# Antibody Fv mutations against a Cyclobacteriaceae quorum-sensing-regulated virulence factor

The antibody covered two adjoining surfaces of the quorum-sensing-regulated virulence factor from Cyclobacteriaceae: a loop carrying lysine, tyrosine and glutamine, and a helical face rich in aromatic side chains.

Target sequence: MRLRDTDPMPFGKYQGTPMANVPDSYLLWLYSKYKEQVAEGKEIRGDSHRVMLYIENFGVHNLKP

Starting Fv: VH: QVQLVQSGAEVKKPGSSVKVSCKASGGSFDYLNASWVRQAPGQGLEYLGEVMLVPGNKNYNKKFKGRVTITADKSTSTAYMELSSLRSEDTAVYYCARDEERDFEDYLGIAYWGQGTMVTVSS VL: DVVMTQSPLSLPVTLGQPASISCRSSQSLVYSNGDTNLNWFQQRPGQSPRRLIYKVSNRDSGVPDRFSGSGSGTDFTLKISRVEAEDVGVYYCMQERNILPTFGQGTKLEIK

Computed backbone of the complex, before any changes:
């Protein structure tokens, strides 16, 4: 199920926060961790995949540190 | 295994400022939050705010509205809390605390505490 | 802000007897995935707080099994099955939702 801006962050420090209100820098940090896992040959699944897709759909370059 | 060591006790006059440091050692620094909590004599615990050392996100208790500044220096693994415009009601033990995350997605909340720093505000 | 209310605020107990501490939140602490960031801390006299329980019912490393946590929604309980002298101190519940973390008022446990 695709995360929208109004949907709550499903886990972590900002769990329950609308996705649009999760700090960009936290999402950038989280995305970097997903990239490390993929580089290690791991598959991103479940709620982690939903968040990863949200970040990619927003555009990683649009997130500000 | 994480250890948090705070700076020493302070005696301050009303209207001045205090800056307390908290140096972290041990553990992983992949994700590091520094939280600050105070406890007035004989009273309960009161949350002041937090900073994520990387990338620097901050969250403050509105009760302190602009009087609290929390900063961090990743190169020394040290967090700082500054409280300005001190009043006698600010006399308390100030604790730094660190969150625990098991894996970068499993947030467990505050886990580790510093030894506390007594700040006495007296005229 | 989420208000955390503890009862009792003072808890005298006989050595070896059980103790029970209630914590109630002004709003639900449960996320849609079932997670609940409700933690319990012990503060012995003259010491920093120590985490006992995380996420309602999980004992932290090195915490004796006489401590247990339970509850859901807005009602949470810390139980000590057999109180020992070393259990004297103040116990706090704390919530850590996406809003400002807040503590209960504390429950002072004493041996009578």
């Amino acid at each position: 199920m695709r995360l929208r801006d109004t949907d709550p962050m499903p886990f972590g420090k900002y769990q329950g926060t609308p996705m649009a209100n999760v700090p960009d820098s936290y999402l950038l940090w989280l995305y970097s961790k997903y990239k490390e896992q993929v580089a290690e040959g791991k598959e991103i699944r479940g709620d982690s995949h939903r968040v990863m897709l949200y970040i990619e759909n927003f555009g990683v370059h649009n997130l500000k540190p | 295994q994480v250890q948090l060591v705070q700076s020493g006790a302070e005696v301050k006059k009303p209207g001045s400022s205090v800056k307390v440091s908290c140096k972290a050692s041990g553990g992983s620094f992949d994700y590091l939050n520094a939280s600050w909590v105070r406890q007035a004599p004989g009273q309960g615990l009161e949350y002041l705010g937090e900073v994520m050392l990387v990338p620097g996100n901050k969250n403050y208790n509105k009760k302190f509205k602009g009087r609290v500044t929390i900063t961090a220096d990743k190169s020394t693994s040290t967090a700082y809390m500054e409280l300005s415009s001190l009043r006698s009601e600010d006399t308390a033990v100030y604790y730094c605390a660190r969150d625990e995350e098991r894996d970068f997605e499993d947030y467990l909340g505050i886990a580790y505490w510093g030894q506390g720093t007594m700040v006495t505000v007296s005229s | 802000d989420v208000v955390m209310t503890q009862s009792p605020l003072s808890l005298p107990v006989t050595l070896g007897q059980p103790a029970s501490i209630s914590c109630r939140s002004s709003q639900s602490l449960v996320y849609s995935n079932g997670d609940t960031n409700l933690n319990w801390f012990q503060q012995r006299p003259g010491q920093s707080p120590r985490r006992l329980i995380y996420k309602v019912s999980n004992r932290d490393s090195g915490v004796p099994d006489r401590f247990s946590g339970s509850g859901s929604g807005t009602d949470f309980t810390l139980k000590i099955s057999r109180v020992e002298a070393e259990d004297v101190g103040v116990y706090y519940c704390m919530q850590e939702r996406n809003i400002l973390p807040t503590f209960g008022q504390g429950t002072k446990l004493e041996i009578k």

All structures and binding changes described here were computational predictions, not experimental observations. Numbering is sequential along each chain. Antibody residues are marked VH or VL, and unmarked residues belong to the target.

## VH Tyr31Leu and Phe104Tyr

In the starting design, VH Tyr31 rested on Trp29, and VH Phe104 lay against Trp29, Leu30, Lys33, Tyr34 and Gln37. The predicted effect of the two mutations on binding was neutral, and the starting design remained the current lead. The mutant could not be placed reliably, so its contacts offered no explanation.

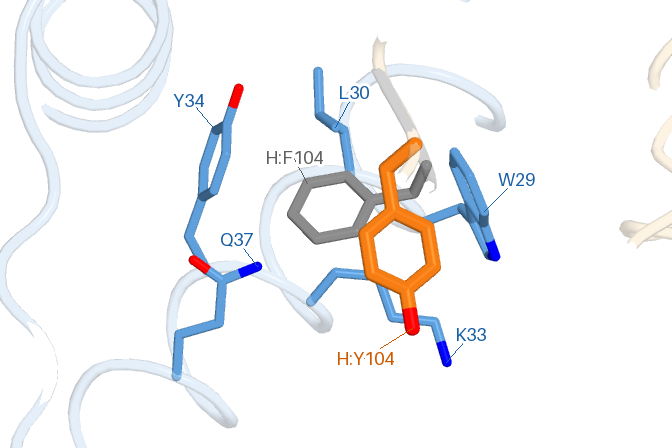
VH Phe104Tyr, with the old side chain gray, the new one orange, and target Trp29, Leu30, Lys33, Tyr34 and Gln37 blue. Each close-up shows one of several predicted models, with close polar atoms joined by dashes; the discussion ignores those that don't recur across predictions.

## VH Tyr31Glu, VL Tyr31Phe and Asn98Thr

VH Tyr31 contacted Trp29, VL Tyr31 covered Gln15 and Gly16 and hydrogen-bonded to the Gln15 backbone, and VL Asn98 had no stable partner. Relative to the current lead, the mutations seemed to leave modelled complex formation unaffected and were not kept. VH Glu31 hydrogen-bonded to Trp29 and formed a salt bridge with Lys33. Losses may have offset this, including the Gln15 backbone bond and a salt bridge from VH Asp99 to Lys13.

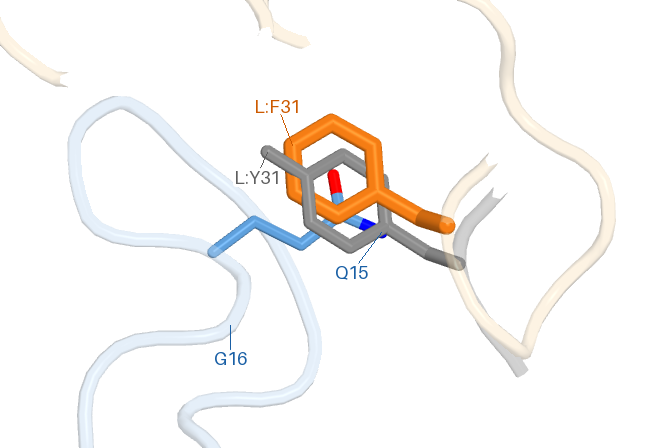
VL Tyr31Phe beside target Gln15 and Gly16.

## VH Glu50Thr and Glu105Leu

VH Glu50 formed a salt bridge with Lys13, while VH Glu105 touched Phe11 and hydrogen-bonded to Tyr34, Ser48 and the Gly12 backbone. The mutations were predicted to destabilize the complex. No dependable pose emerged, but removing two well-paired carboxylates was a plausible cause.

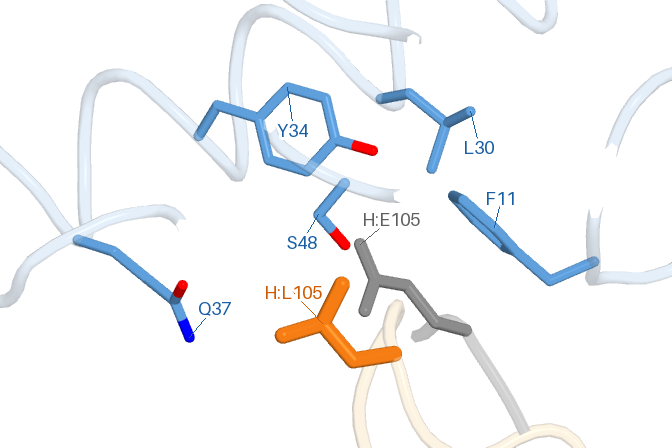
VH Glu105Leu near target Phe11, Tyr34 and Ser48.

## VH Asn33Asp and Pro55Asn, VL Asp35Ser

VH Asn33 lay against Lys13, VH Pro55 met Ser25, and VL Asp35 grazed Gln15. The computed verdict on this combination was a loss. The binding geometry was uncertain, leaving the cause unresolved.

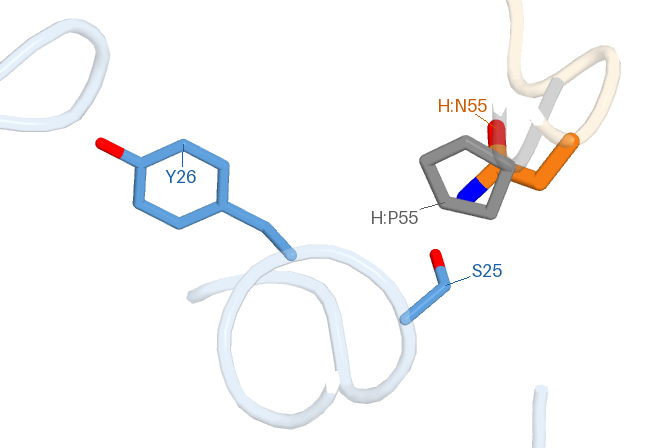
VH Pro55Asn, superimposed on the earlier pose, near target Ser25 and Tyr26.

## VH Leu32Ala and Glu101Trp, VL Ile99Leu

VH Glu101 only brushed Tyr26 and Trp29, and neither VH Leu32 nor VL Ile99 engaged the target consistently. Judged against the current lead, the mutations conferred greatly improved predicted binding, and all three were carried forward.

VH Trp101 packed against Lys13 and VL Leu99 against Tyr14, while VH Ala32 made no stable contact. Lys13 switched its salt bridge from VH Asp99 to VL Glu96, and VH Asn57 gained a hydrogen bond to Tyr14. An indole suits the aliphatic stem of lysine and may have helped, although no mutation was tested alone.

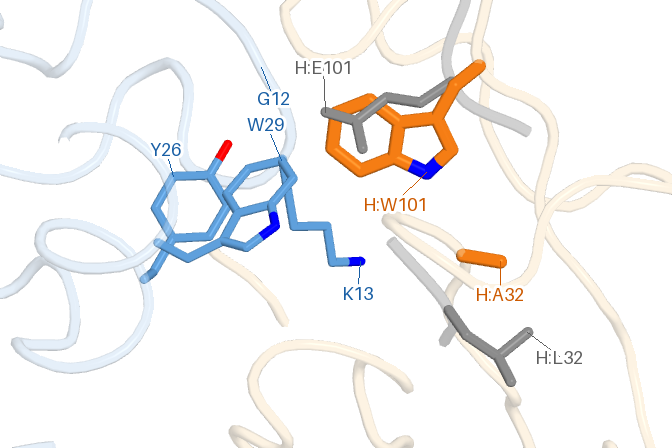
VH Glu101Trp and Leu32Ala with target Gly12, Lys13, Tyr26 and Trp29.

## VH Asp30Trp, Trp101Glu and Tyr107Thr

VH Asp30 skimmed Trp29 and Lys33, and VH Trp101 contacted Lys13. VH Tyr107 covered Gly12 and Lys13, hydrogen-bonding to the latter. With the mutations in place, predicted binding fell. VH Trp30 reached Trp29, but VH Glu101 disengaged and VH Thr107 scarcely met Lys13. Losing both rings around this lysine probably outweighed its restored salt bridge with VH Asp99.

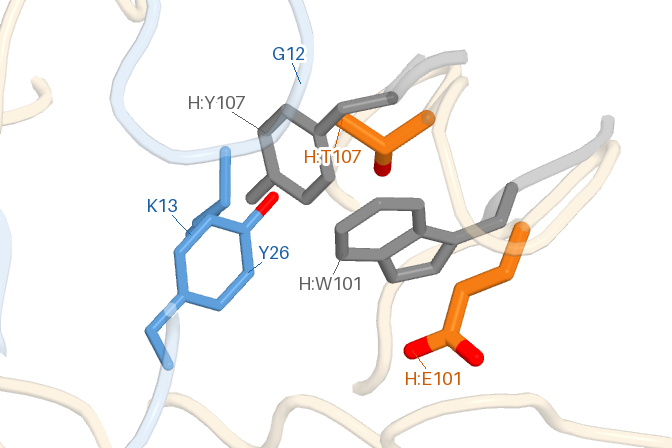
VH Tyr107Thr and Trp101Glu with target Gly12, Lys13 and Tyr26.

## VH Phe104Asn and Tyr107Phe, VL Tyr31Phe

VH Phe104 occupied the helical face, while VH Tyr107 and VL Tyr31 hydrogen-bonded to Lys13 and the Gln15 backbone, respectively. The effect on computed binding was strongly negative. No reliable structure was obtained, though the loss of a large nonpolar contact and both hydroxyl groups could have contributed.

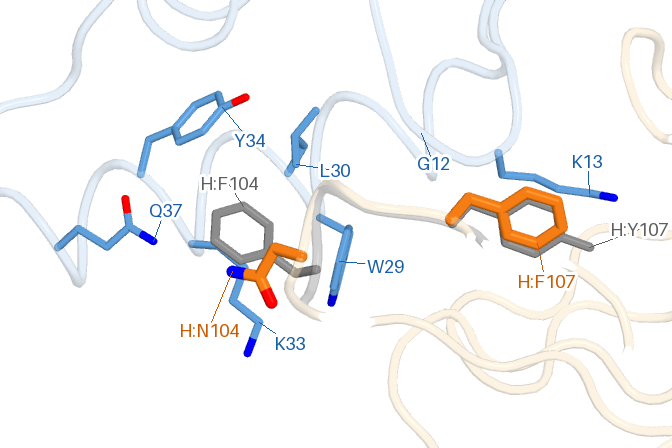
VH Phe104Asn and Tyr107Phe with target Gly12, Lys13, Trp29 and Tyr34.

## VH Phe104Leu, VL Asn33Leu

VH Phe104 spanned the helical face from Trp29 to Gln37, and VL Asn33 hydrogen-bonded to Gln15. Relative to the current lead, the pair appeared to disfavor modelled complex formation sharply. VH Leu104 retained Trp29, Leu30 and Lys33 but missed Tyr34 and Gln37, and VH Glu105 also lost Tyr34. VL Leu33 merely grazed the loop. Leucine was perhaps too small at the first site, and its side chain could not hydrogen-bond at the second.

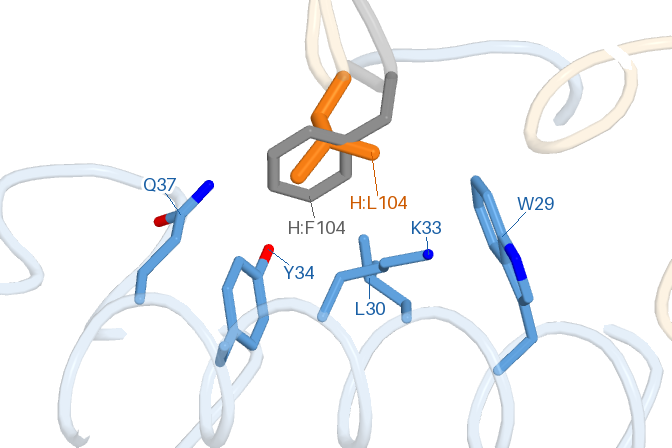
VH Phe104Leu with target Trp29, Leu30, Lys33, Tyr34 and Gln37.

## VH Tyr31Asn and Phe104Tyr, VL Tyr31Trp

VH Tyr31 touched Trp29, VH Phe104 the helical face, and VL Tyr31 Gln15 and Gly16. The predicted outcome was a greatly destabilized complex. All three replacements kept their packing partners, and VH Tyr104 added a hydrogen bond to Gln37. However, VL Trp31 lacked the Gln15 backbone bond, VH Met52 left Trp29, and VH Glu105 no longer packed against Tyr34. These shifts did not clearly explain so large a loss, and VH Phe104Tyr had earlier appeared in a neutral mutant.

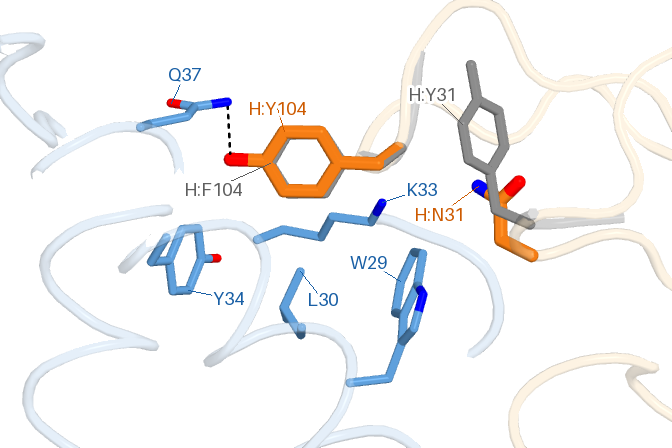
VH Phe104Tyr and Tyr31Asn near target Trp29, Tyr34 and Gln37.

## VH Val54Met and Glu105Ala

VH Val54 brushed Trp29, while VH Glu105 engaged Phe11, Gly12, Tyr34 and Ser48. The computed verdict was a large loss. VH Met54 stayed peripheral, and VH Ala105 kept only Phe11. The missing hydrogen bonds, which had tied this position to both loop and helices, were the likelier cause.

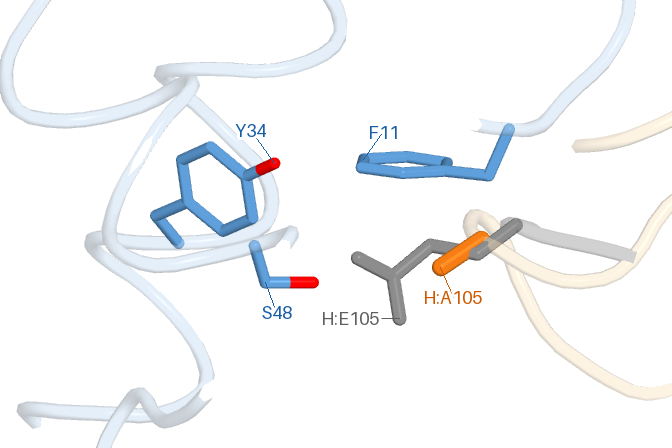
VH Glu105Ala with target Phe11, Tyr34 and Ser48.

## VH Asn33Val and Pro55Leu

VH Asn33 contacted Lys13, and VH Pro55 lay against Ser25 and Trp29. Compared with the current lead, the pair conferred improved predicted binding, and both mutations were retained. VH Val33 still met Lys13, while VH Leu55 settled against Tyr26 and Trp29. The VH Asn57 hydrogen bond moved from Tyr14 to Ser25, and that from VH Tyr107 to Lys13 disappeared. Better nonpolar packing against the aromatic rings and lysine stem may have explained the gain.

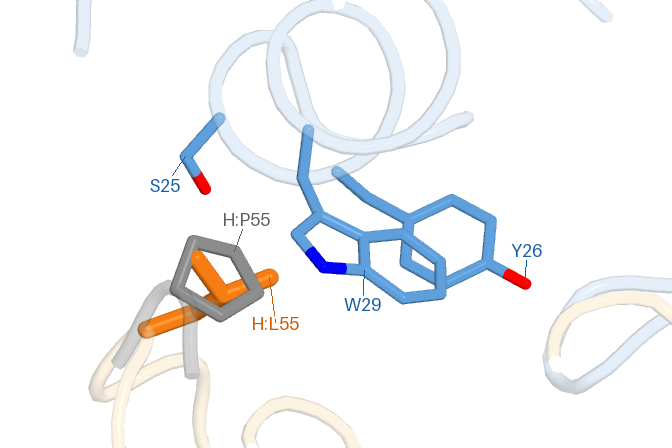
VH Pro55Leu with target Ser25, Tyr26 and Trp29.

## VH Glu50Ile, VL Tyr31Arg and Asn33Arg

VH Glu50 paired with Lys13, VL Tyr31 covered Gln15 and Gly16, and VL Asn33 hydrogen-bonded to Gln15. With these mutations in place, expected binding fell steeply. The pose was uncertain, but removing an acid and adding two cations near a lysine-bearing loop was plausibly unfavorable.

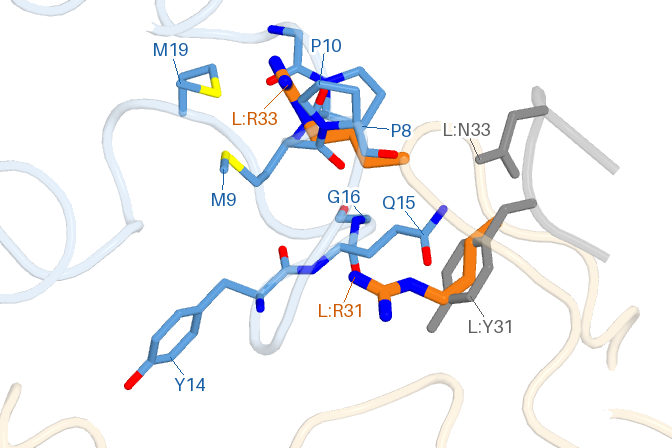
VL Asn33Arg and Tyr31Arg, superimposed on the earlier pose, near target Pro10, Tyr14, Gln15 and Gly16.

## VH Phe104Gln, VL Leu99Ala

VH Phe104 lay across the helical face, and VL Leu99 touched Tyr14. The predicted effect on binding was strongly negative. VH Gln104 hydrogen-bonded to the Trp29 backbone but gave up Leu30, Tyr34 and Gln37. Because VL Ala99 still reached Tyr14, reduced coverage of the helix seemed the more probable cause.

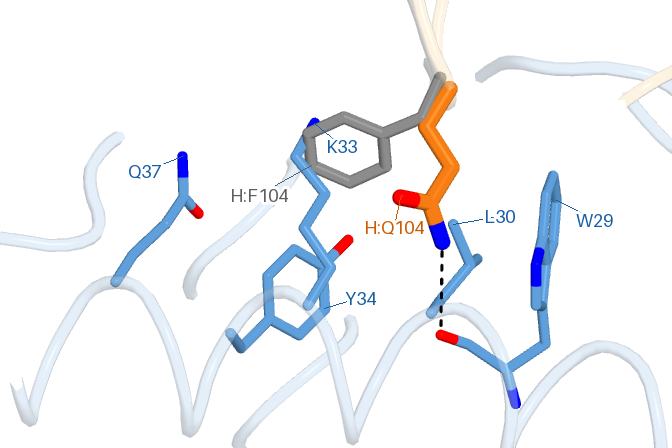
VH Phe104Gln with target Trp29, Leu30, Lys33, Tyr34 and Gln37.

## VH Val33Asn and Tyr107Phe, VL Leu99Ile

VH Val33 contacted Lys13, VH Tyr107 covered Gly12 and Lys13, and VL Leu99 met Tyr14. Relative to the current lead, the mutations seemed to disfavor modelled complex formation. VH Phe107 preserved its contacts, whereas VH Asn33 and VL Ile99 made only glancing ones, suggesting that looser packing on the loop was responsible.

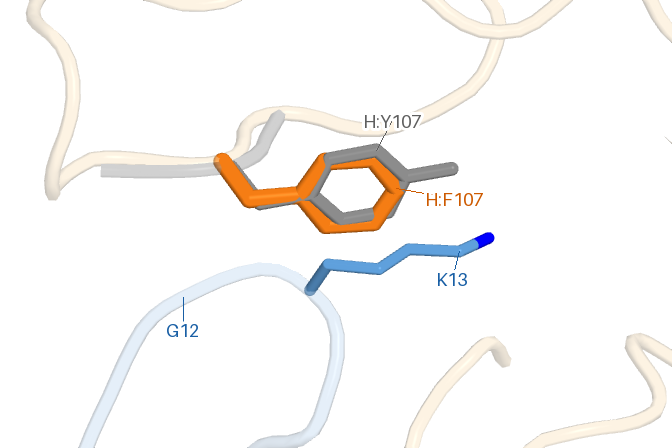
VH Tyr107Phe beside target Gly12 and Lys13.

## VH Glu50Ser, VL Tyr31Asn and Asn98Asp

VH Glu50 paired with Lys13, VL Tyr31 rested on Gln15 and Gly16, and VL Asn98 skimmed Gly16. The computed outcome was a destabilized complex. VH Ser50 and VL Asp98 had no stable partners, and VL Asn31 hydrogen-bonded to Gln15 but left Gly16. New hydrogen bonding apparently could not replace the lost salt bridge and ring.

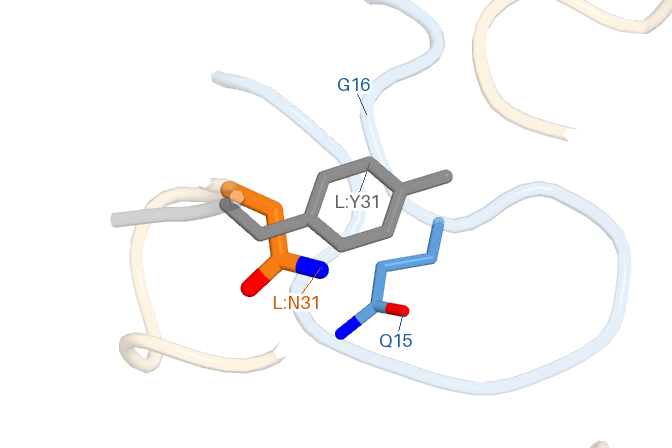
VL Tyr31Asn beside target Gln15 and Gly16.

## VH Phe104Asp, VL Asp35Tyr and Leu99Glu

VH Phe104 covered the helical face, VL Asp35 grazed Gln15, and VL Leu99 lay against Tyr14. The predicted verdict was a large loss. The mutant could not be positioned with confidence, but carboxylates at two nonpolar contacts would probably have been costly to desolvate.

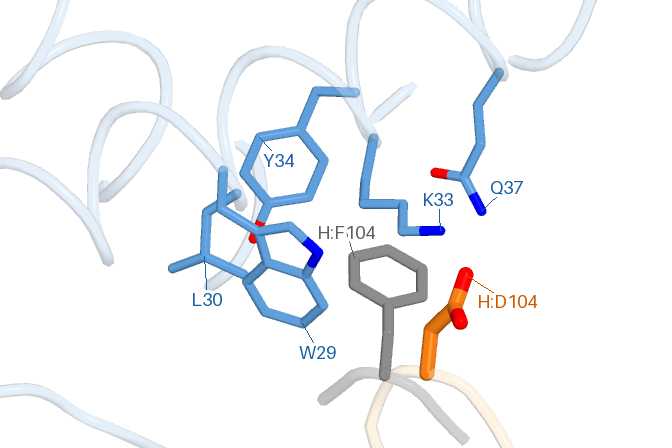
VH Phe104Asp, superimposed on the earlier pose, near target Trp29, Leu30, Lys33 and Tyr34.

## VL Tyr31Phe, Asp35Asn and Leu99Ile

VL Tyr31 covered Gln15 and Gly16, VL Asp35 brushed Gln15, and VL Leu99 contacted Tyr14. Judged against the current lead, the mutations conferred essentially no change in predicted binding and were not adopted. VL Phe31 kept the same packing, VL Asn35 hydrogen-bonded to Gln15, and VL Ile99 lost Tyr14. These changes were either minor or mutually compensating.

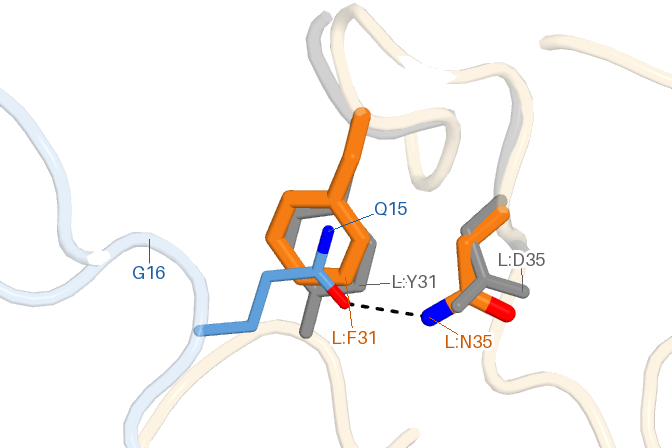
VL Tyr31Phe and Asp35Asn beside target Gln15 and Gly16.

## VH Glu105Arg and Tyr107Arg, VL Leu99Val

VH Glu105 hydrogen-bonded to Gly12, Tyr34 and Ser48, VH Tyr107 covered Gly12 and Lys13, and VL Leu99 touched Tyr14. With the mutations in place, predicted binding fell sharply. No trustworthy pose was found. The arginines may have disrupted the hydrogen bonds and repelled Lys13.

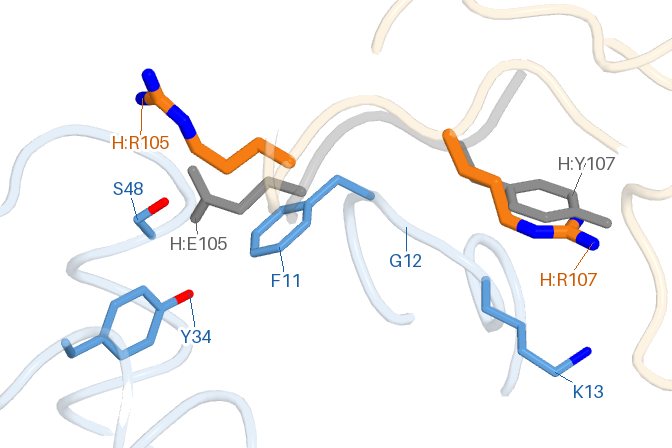
VH Glu105Arg and Tyr107Arg with target Phe11, Gly12, Lys13, Tyr34 and Ser48.

## Final design and target preferences

The best design combined VH Leu32Ala, Asn33Val, Pro55Leu and Glu101Trp with VL Ile99Leu. It was predicted to bind far better than the starting Fv, through a confidently modelled interface.

Final Fv: VH: QVQLVQSGAEVKKPGSSVKVSCKASGGSFDYAVASWVRQAPGQGLEYLGEVMLVLGNKNYNKKFKGRVTITADKSTSTAYMELSSLRSEDTAVYYCARDEWRDFEDYLGIAYWGQGTMVTVSS VL: DVVMTQSPLSLPVTLGQPASISCRSSQSLVYSNGDTNLNWFQQRPGQSPRRLIYKVSNRDSGVPDRFSGSGSGTDFTLKISRVEAEDVGVYYCMQERNLLPTFGQGTKLEIK

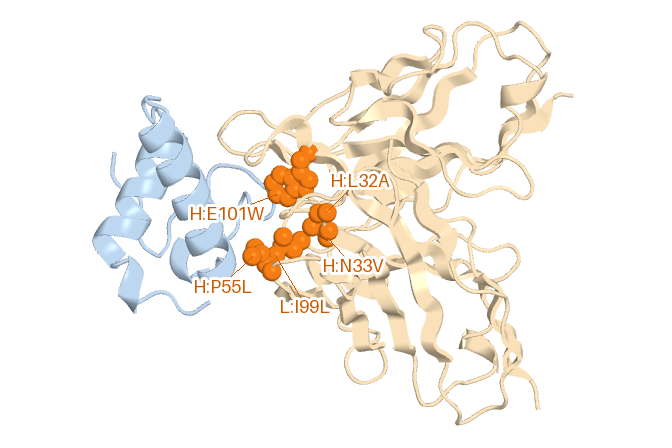
The final complex, with the target pale blue, the antibody pale orange, and side chains that differ from the start as orange spheres.

Because mutations always came in groups, preferences at single positions remained inferences. On the helical face, the predictions favored phenylalanine at VH 104 and leucine at VH 55, with glutamate at VH 105 to hydrogen-bond to Tyr34 and Ser48. Around Lys13, they favored an acid at VH 50 for the charge, together with valine at VH 33 and aromatic rings at VH 101 and 107 for the stem. Further along the loop, tyrosine or phenylalanine at VL 31 suited Gln15 and Gly16, and VL Asn33 supplied a hydrogen bond. VL Leu99 reached Tyr14, although isoleucine was tolerated in one combination.

The predictions argued against smaller, nonaromatic residues at VH 104, removal of either glutamate at VH 50 or 105, and arginines facing the lysine-bearing loop.